User: The target is a DUF2795 domain-containing protein from Halococcus: MQEVKLGRIAPVLAELEYPISREAVVDQLGETTVLLADGKVNFGDLIDEANEETFDSHDSLLLETMNLLPRHAVGEPYQSEGEG
The starting binder is a nanobody, numbered sequentially along its chain: EVQLVESGGGLVEAGGSLRLSCVASGLTDHIKDMAWFRQVPGQEREFVSHIRVRDGSTYYADSVKGRFTISRDNAKNAMYLQMNELKPDDTAVYYCAASLIELSAIVDPDNWLFWGQGTQVTVSS

Here is the predicted structure of the unmutated complex.
Amino acid sequence: MQEVKLGRIAPVLAELEYPISREAVVDQLGETTVLLADGKVNFGDLIDEANEETFDSHDSLLLETMNLLPRHAVGEPYQSEGEG
Amino acid sequence: EVQLVESGGGLVEAGGSLRLSCVASGLTDHIKDMAWFRQVPGQEREFVSHIRVRDGSTYYADSVKGRFTISRDNAKNAMYLQMNELKPDDTAVYYCAASLIELSAIVDPDNWLFWGQGTQVTVSS
């Protein structure tokens, strides 16, 4: 099982050959774990939620991946210097 | 992909000011968070400041609070760092960073997807 920090996901997705089917993404990266600030998520489970059956480009898969991330990836900032 | 280009670095005497700029291109409609980090050779990148695109809220590291101001121009896809009352300890390469999601762990460089090439700021005494 590979573990990938969130900031490292873009290079991982860049290694795929596009266009690529959702099934092929899951076959190649389905056991990858994405590490989040407050947890982790299996990439295969994440991509199984996608509506698209085919991703035409790195950007399209990256954007869908970011849209599918669990809500906990966007929690409160670690450091706050007061109200923004 | 997102590409980030920093500018505005230079040499300045202690007590002086500089303004850094970061211009974004690619996927710019999808950027949710932007930040400045800085790095001294041989050390890890250090968080400086953060701005959230959605509501314009800002956050600062304690070491720069009150001296630095982050701002953003949505029309130009540009972010700025106004640096006042500069100290020799502010000497570093300053990096612009961007994220396609609203981050919870903003001070950890490993959570940021895109980085610029950096611009050198040198503060002489």
Where do they meet?

Model: The binder's CDR1 lays L27 against target D59 and L63, and H30 against target L63. In CDR3, L100, I101 and L113 surround target M66, also reaching target L62, L6 and G7 respectively. Binder D110 makes a salt bridge to target K5 and a backbone hydrogen bond to target G7, while framework E1 meets target H58 and D59. All structures and binding effects here are computed, not measured.

User: What does I to V at position 106 do?

Model: It scores about level with the start, which remains the running best. Neither side chain keeps a steady target contact from this CDR3 position, so losing a carbon probably costs little.

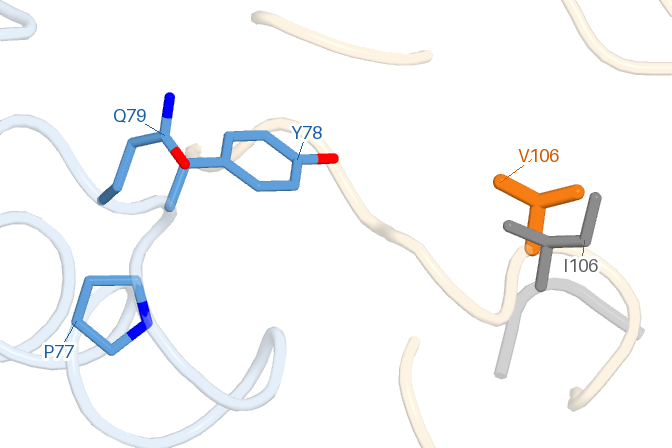
I to V at position 106 is shown with target P77, Y78 and Q79, with the old side chain gray, the new orange and the target blue. Only one of the repeated predictions is pictured each time, with dashes for its possible hydrogen bonds; the description keeps to bonds found in a majority of the models.

User: And A to V at position 105?

Model: Predicted binding is essentially unchanged, so the change is dropped. In CDR3, alanine grazes target A37 and the larger valine rests against it, but the closer fit brings no clear benefit.

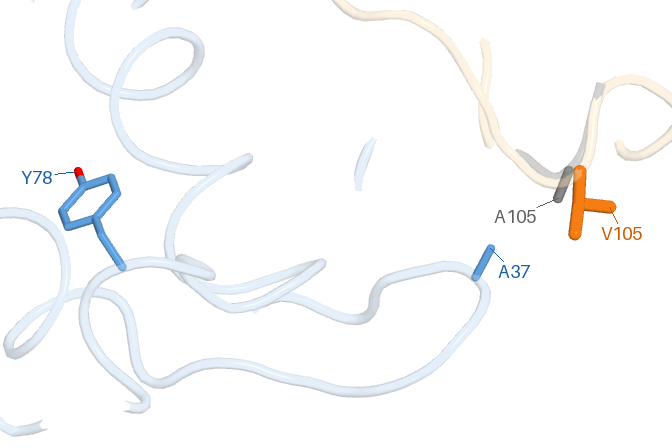
A to V at position 105 appears with target A37 and Y78.

User: What about L to M at position 100 with S to L at position 104?

Model: This design scores below the start. In CDR3, L100 sits against target L62 and M66, and S104 brushes target A37. The variant cannot be placed reliably, so its contacts offer no explanation. Either the more flexible methionine or the bulkier leucine could be responsible.

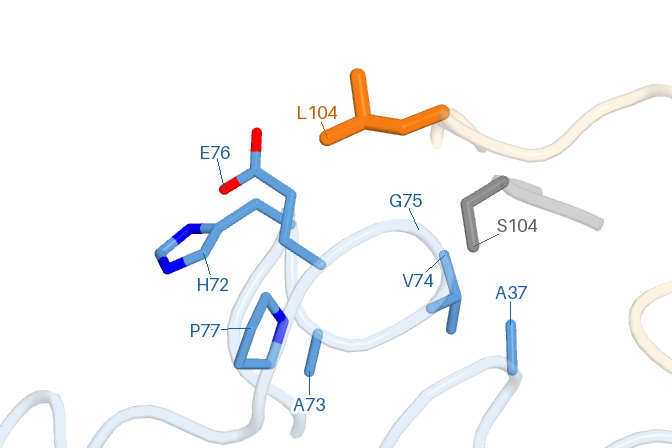
S to L at position 104 is drawn with target A37 and H72 through P77.

User: How do V to R at position 107 and N to E at position 111 fare?

Model: Together they are predicted to improve binding, and both CDR3 changes enter the running best. Binder N111 only skims target L6 and G7, whereas E111 lies against target A37 and hydrogen-bonds to its backbone. Glutamate's longer reach may make that possible. Binder R107 grazes target Q79, where valine has no steady partner. This pair alone cannot assign the credit.

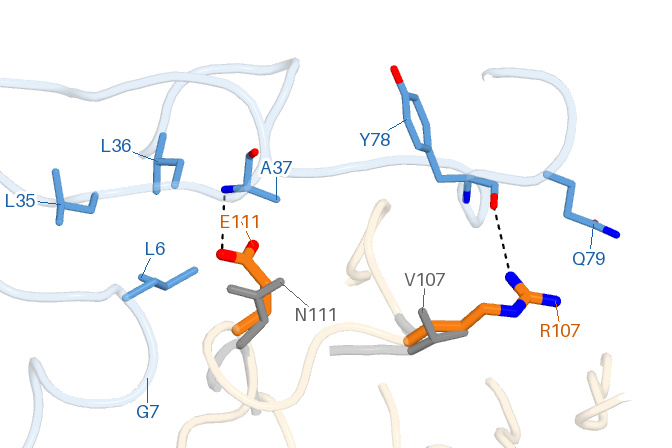
V to R at position 107 and N to E at position 111 appear with target L6, G7, A37 and Q79.

User: What happens with I to T at position 101?

Model: It is superior by the score and becomes the running best. Isoleucine here in CDR3 touches target M66, L69 and V74, while threonine keeps only M66. Elsewhere, binder S104 gains a backbone hydrogen bond with target A73, and binder A105 meets target Y78. The smaller, more polar residue may let the loop settle differently.

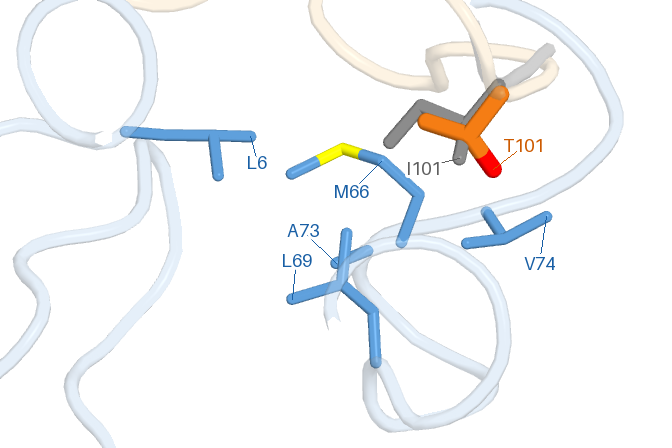
I to T at position 101 is shown with target M66, L69, A73 and V74.

User: And F to L at position 114?

Model: That scores far below the running best. Binder F114, in CDR3, makes only glancing contact with target L62, and the leucine variant has no dependable pose. So light a contact does not explain the loss, though the ring may support the loop's shape.

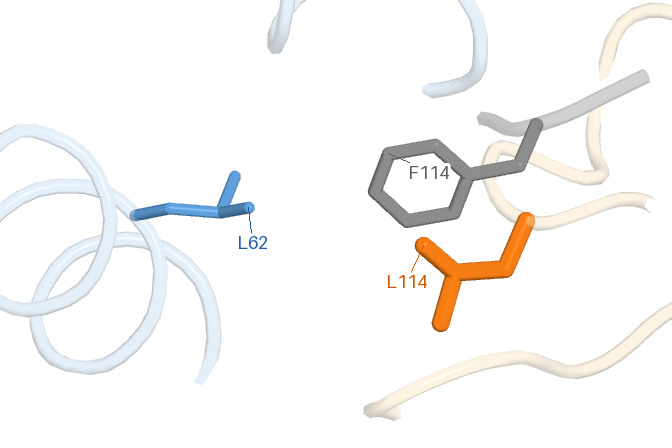
F to L at position 114 appears with target L62.

User: What about H to E at position 30 with R to Y at position 52?

Model: The pair is predicted to impair binding greatly. In CDR1, E30 retains histidine's contact with target L63. In CDR2, Y52, like arginine, hydrogen-bonds to the target G75 backbone and leans on target P77. The losses lie in CDR3: E102 gives up its backbone bond to target G75, and S104 and A105 leave target Y78. The harm may therefore be indirect.

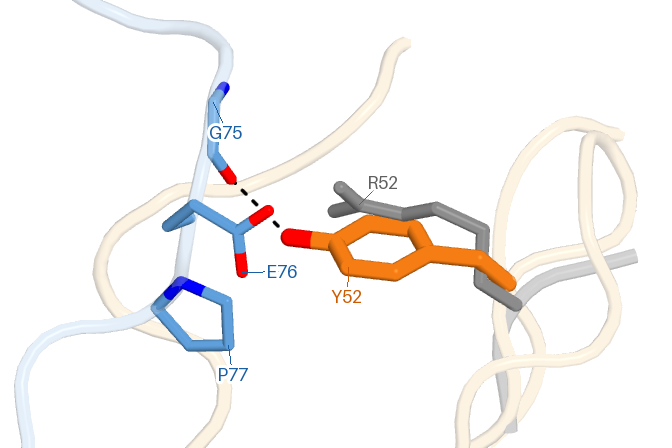
R to Y at position 52 is drawn with target G75, E76 and P77.

User: How about I to V at position 106 with L to Y at position 113?

Model: This design is far inferior by the score. In the running best, binder I106 touches target P77, and binder L113 fits against target G7 and M66. The variant's placement is uncertain. A tyrosine ring may be too large for that spot, although both residues differ.

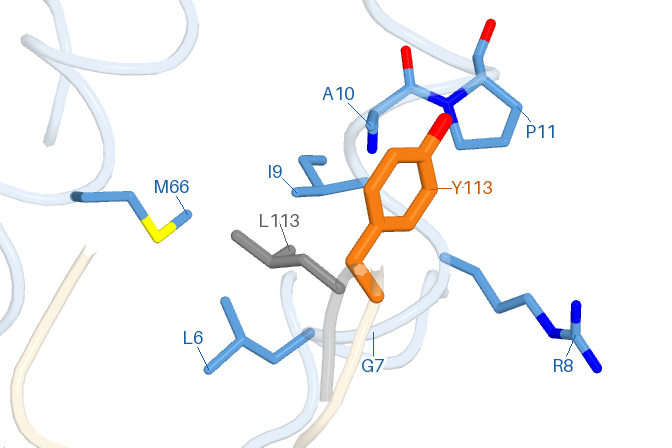
L to Y at position 113, laid onto the earlier design's pose, appears with target L6, G7 and M66.

User: What do L to Y at position 27 and D to E at position 108 do?

Model: They score well below the running best. L27 in CDR1 rests on target D59, and D108 in CDR3 skims target A37 and G84. Both replacements are larger, but without a trustworthy pose neither can be singled out.

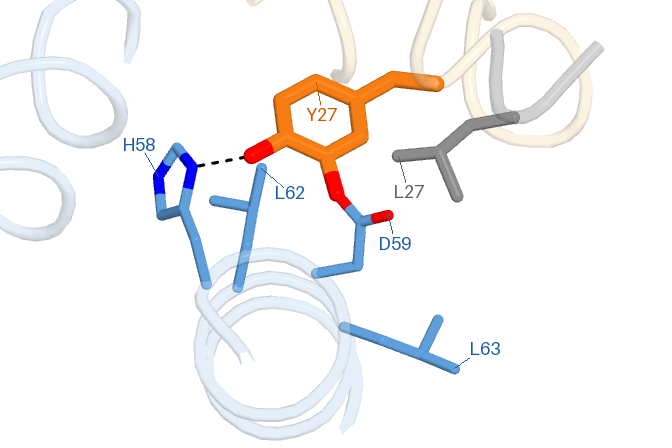
L to Y at position 27 is shown with target H58, D59, L62 and L63.

User: And Y to T at position 59 with L to I at position 103?

Model: They are predicted to impair binding sharply. Y59 in CDR2 lies against target P77 and Q79, and L103 in CDR3 brushes target L6, A73, G75 and P77. Neither replacement holds a steady contact. Binder R52 and E102 also lose their bonds to target G75. Aromatic rings pair well with proline, so the short threonine may contribute to releasing this target loop.

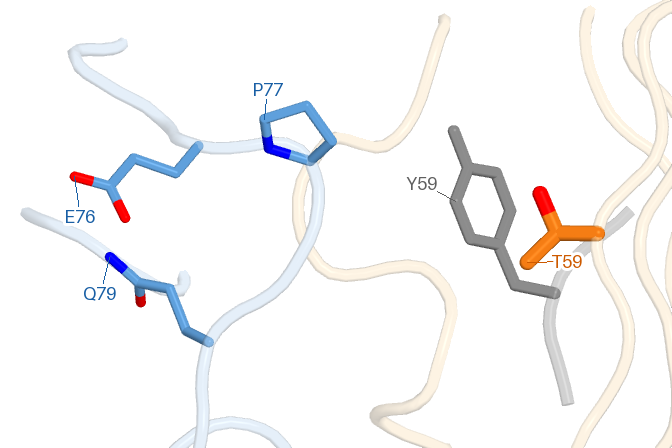
Y to T at position 59 appears with target E76, P77 and Q79.

User: What about I to V at position 106 with E to N at position 111?

Model: By the score, this is far inferior. Binder V106 lacks isoleucine's contact with target P77. Binder N111 loses the hydrogen bond to target A37 and merely grazes target L6, G7 and A37. The pose shifts, taking binder R52 and Y59 off target P77. Shortening both side chains may remove support that orients the binder.

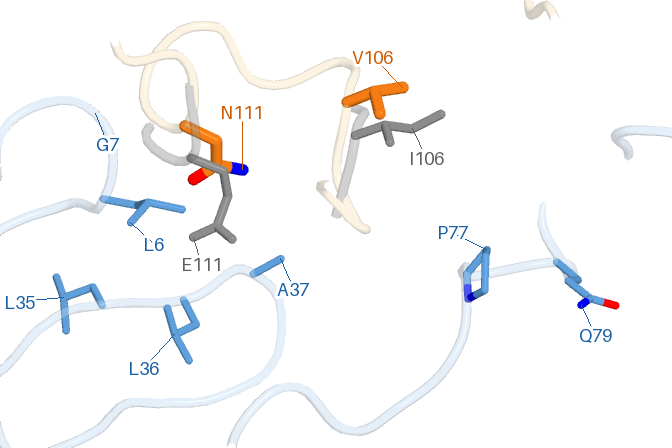
I to V at position 106 and E to N at position 111 are drawn with target L6, G7, A37 and P77.

User: How do R to N at position 52 and E to I at position 102 fare?

Model: They score below the running best. Binder R52 and E102 both hydrogen-bond to the target G75 backbone, and neither replacement keeps a steady contact. Binder S104 and A105 also lose target Y78. Asparagine may lack arginine's reach. E102 bonds through its own backbone, so any effect of isoleucine may come through CDR3's shape.

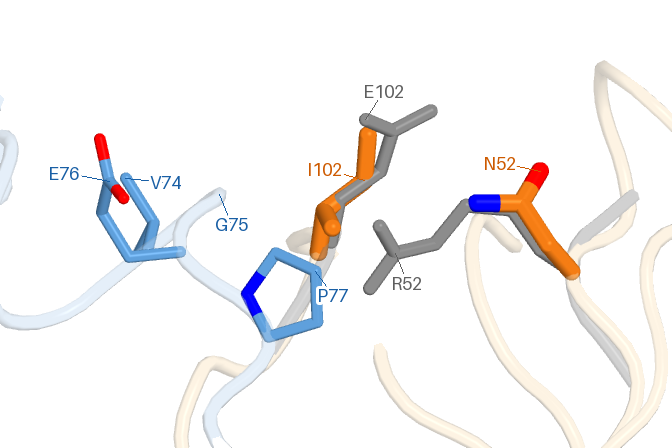
R to N at position 52 and E to I at position 102 appear with target V74 through P77.

User: What about I to V at position 106 with L to Q at position 113?

Model: This pair scores above the running best, and both changes are carried forward. Binder Q113 keeps target M66 but leaves target G7, and binder F114 now settles on target L62. Binder V106 and Y59 lose target P77, and the backbone bonds to target G75 and A73 disappear. The earlier design with V106 and Y113 differs only at 113, so glutamine is favored over tyrosine, perhaps because it is slimmer and more flexible.

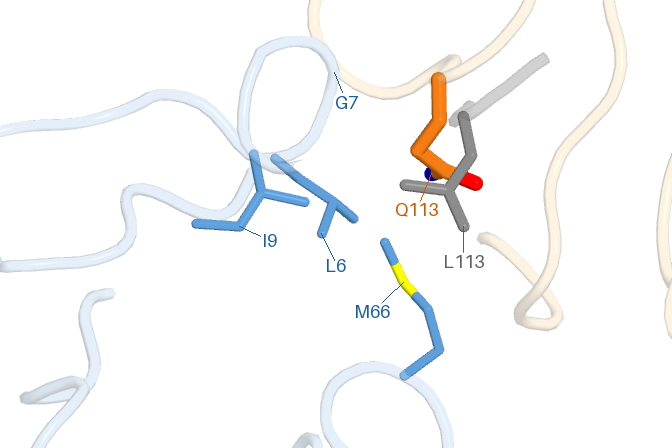
L to Q at position 113 is shown with target L6, G7, I9 and M66.

User: And H to Y at position 30 with A to V at position 105?

Model: They are predicted to improve binding, giving a new running best. Binder Y30 meets target L63 as histidine does, and binder V105 turns a light touch on target A37 into close contact. The pose shifts, with binder S104 hydrogen-bonding to target D38 and binder E111 reaching target L36. Since V105 alone is neutral in the starting design, the gain may come from tyrosine, the altered surroundings, or both.

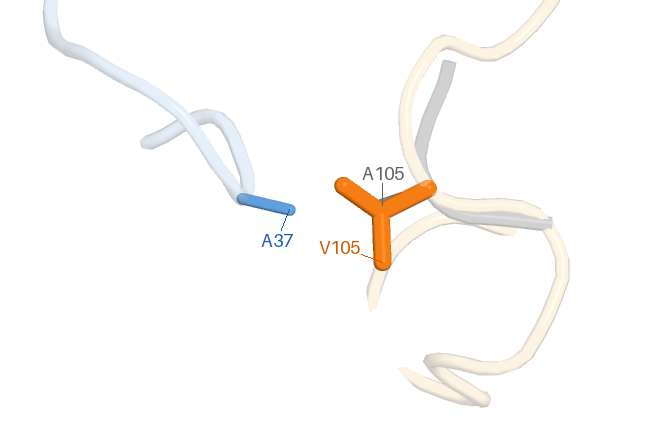
A to V at position 105 appears with target A37, with the old binder laid onto the new pose.

User: What do R to V at position 107 and E to N at position 111 do?

Model: The result is inferior by the score. Neither residue at binder position 107 has a steady partner. Binder N111 trades glutamate's hold on target L36 and A37 for faint contact with target L6 and G7. The pose moves, and binder S104 loses its bond to target D38.

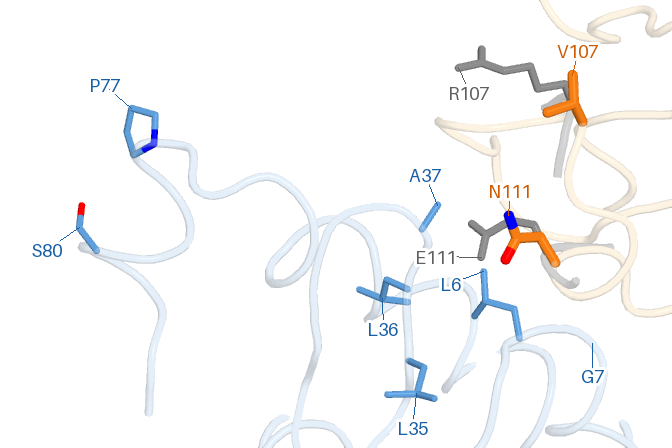
R to V at position 107 and E to N at position 111 are drawn with target L6, G7, L36 and A37.

User: How about L to I at position 100?

Model: Isoleucine scores below leucine. Both touch target L62 and M66, but binder E111 loses target L36. Isoleucine branches closer to the backbone, which may fit this helix less well and nudge CDR3.

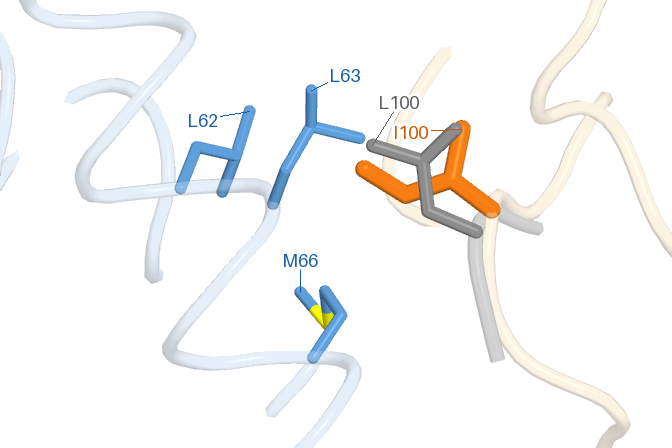
L to I at position 100 appears with target L62, L63 and M66.

User: And E to N at position 111 alone?

Model: It is predicted to impair binding. Binder N111 gives up target L36 and the backbone bond to target A37, only skimming target K5, L6 and G7. In the shifted pose, binder D108 gains a salt bridge to target K5, but binder S104 loses target D38. This isolates glutamate's advantage, which plausibly comes from reaching the target backbone to accept a hydrogen bond.

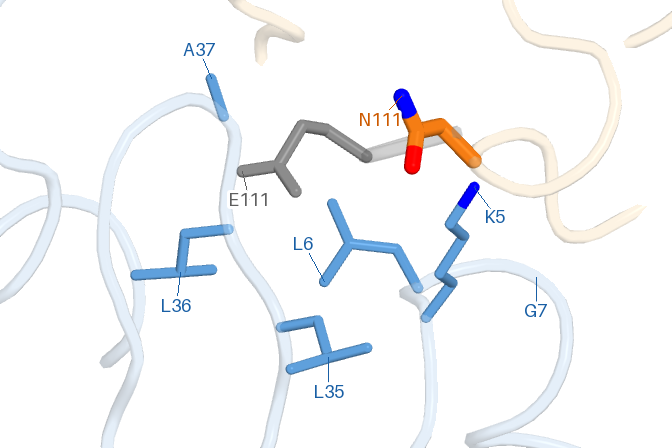
E to N at position 111 is shown with target K5, G7, L36 and A37.

User: What about Y to G at position 30 with Q to F at position 113?

Model: That design scores far below the running best. Binder Y30 and Q113 lie against target L63 and M66 respectively, and the variant has no reliable placement. Glycine removes a packing side chain, while phenylalanine may crowd position 113, as suspected for tyrosine. Either could matter.

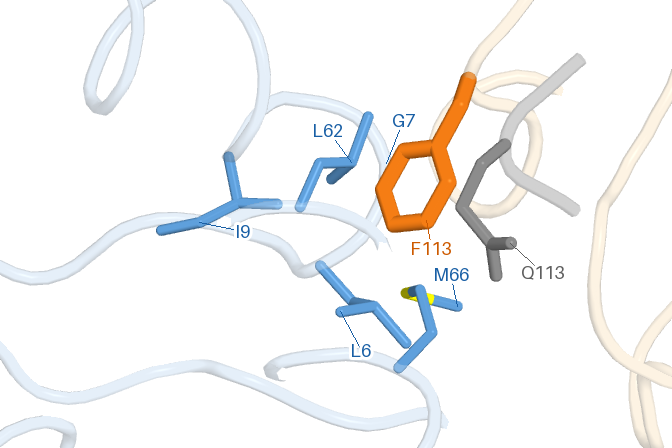
Q to F at position 113 appears with target G7, L62 and M66.

User: How do L to I at position 27 and D to R at position 110 fare?

Model: They are predicted to impair binding severely. Binder I27 retains leucine's contacts with target D59 and L63. Binder R110 keeps the backbone bond to target G7, but replaces the salt bridge to target K5 with neighboring positive charges. Repulsion is the likely cause, though it is not tested alone.

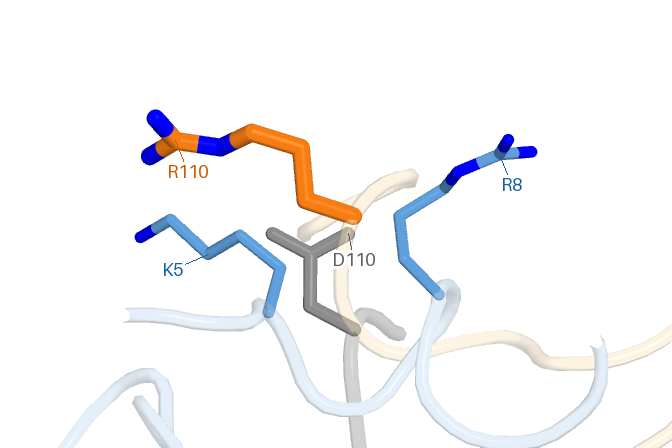
D to R at position 110 is drawn with target K5 and R8.

User: Which design is best overall?

Model: The one carrying Y30, T101, V105, V106, R107, E111 and Q113 scores far above the start and has a confidently predicted interface: EVQLVESGGGLVEAGGSLRLSCVASGLTDYIKDMAWFRQVPGQEREFVSHIRVRDGSTYYADSVKGRFTISRDNAKNAMYLQMNELKPDDTAVYYCAASLTELSVVRDPDEWQFWGQGTQVTVSS

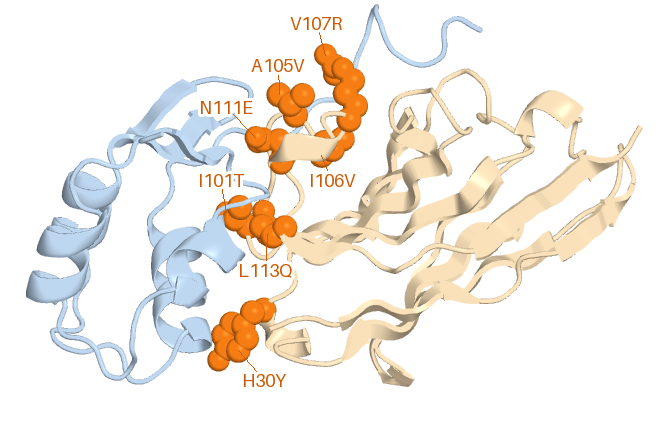
The whole complex shows the target in pale blue and the binder in pale orange, with side chains that differ from the start as orange spheres.

User: What does this target want from a binder?

Model: The predictions favor covering the hydrophobic helix face at target L62, L63 and M66 with binder L27, Y30, L100, Q113 and F114. Shape matters: leucine scores above isoleucine at 100, and phenylalanine far above leucine at 114. Small, polar threonine suits 101, where in the best design it hydrogen-bonds to target R71 and the backbone of target M66.

Beside that patch, they favor two acidic binder residues, D110 for target K5 and E111 for the backbone of target A37. Binder S104 adds a hydrogen bond to target D38, and binder V105 adds nonpolar contact with target A37.

They disfavor the shorter, neutral asparagine at binder position 111. Paired changes also warn, less conclusively, against aromatic rings at 113, positive charge at 110, glycine or glutamate at 30, and replacing binder R52 or Y59.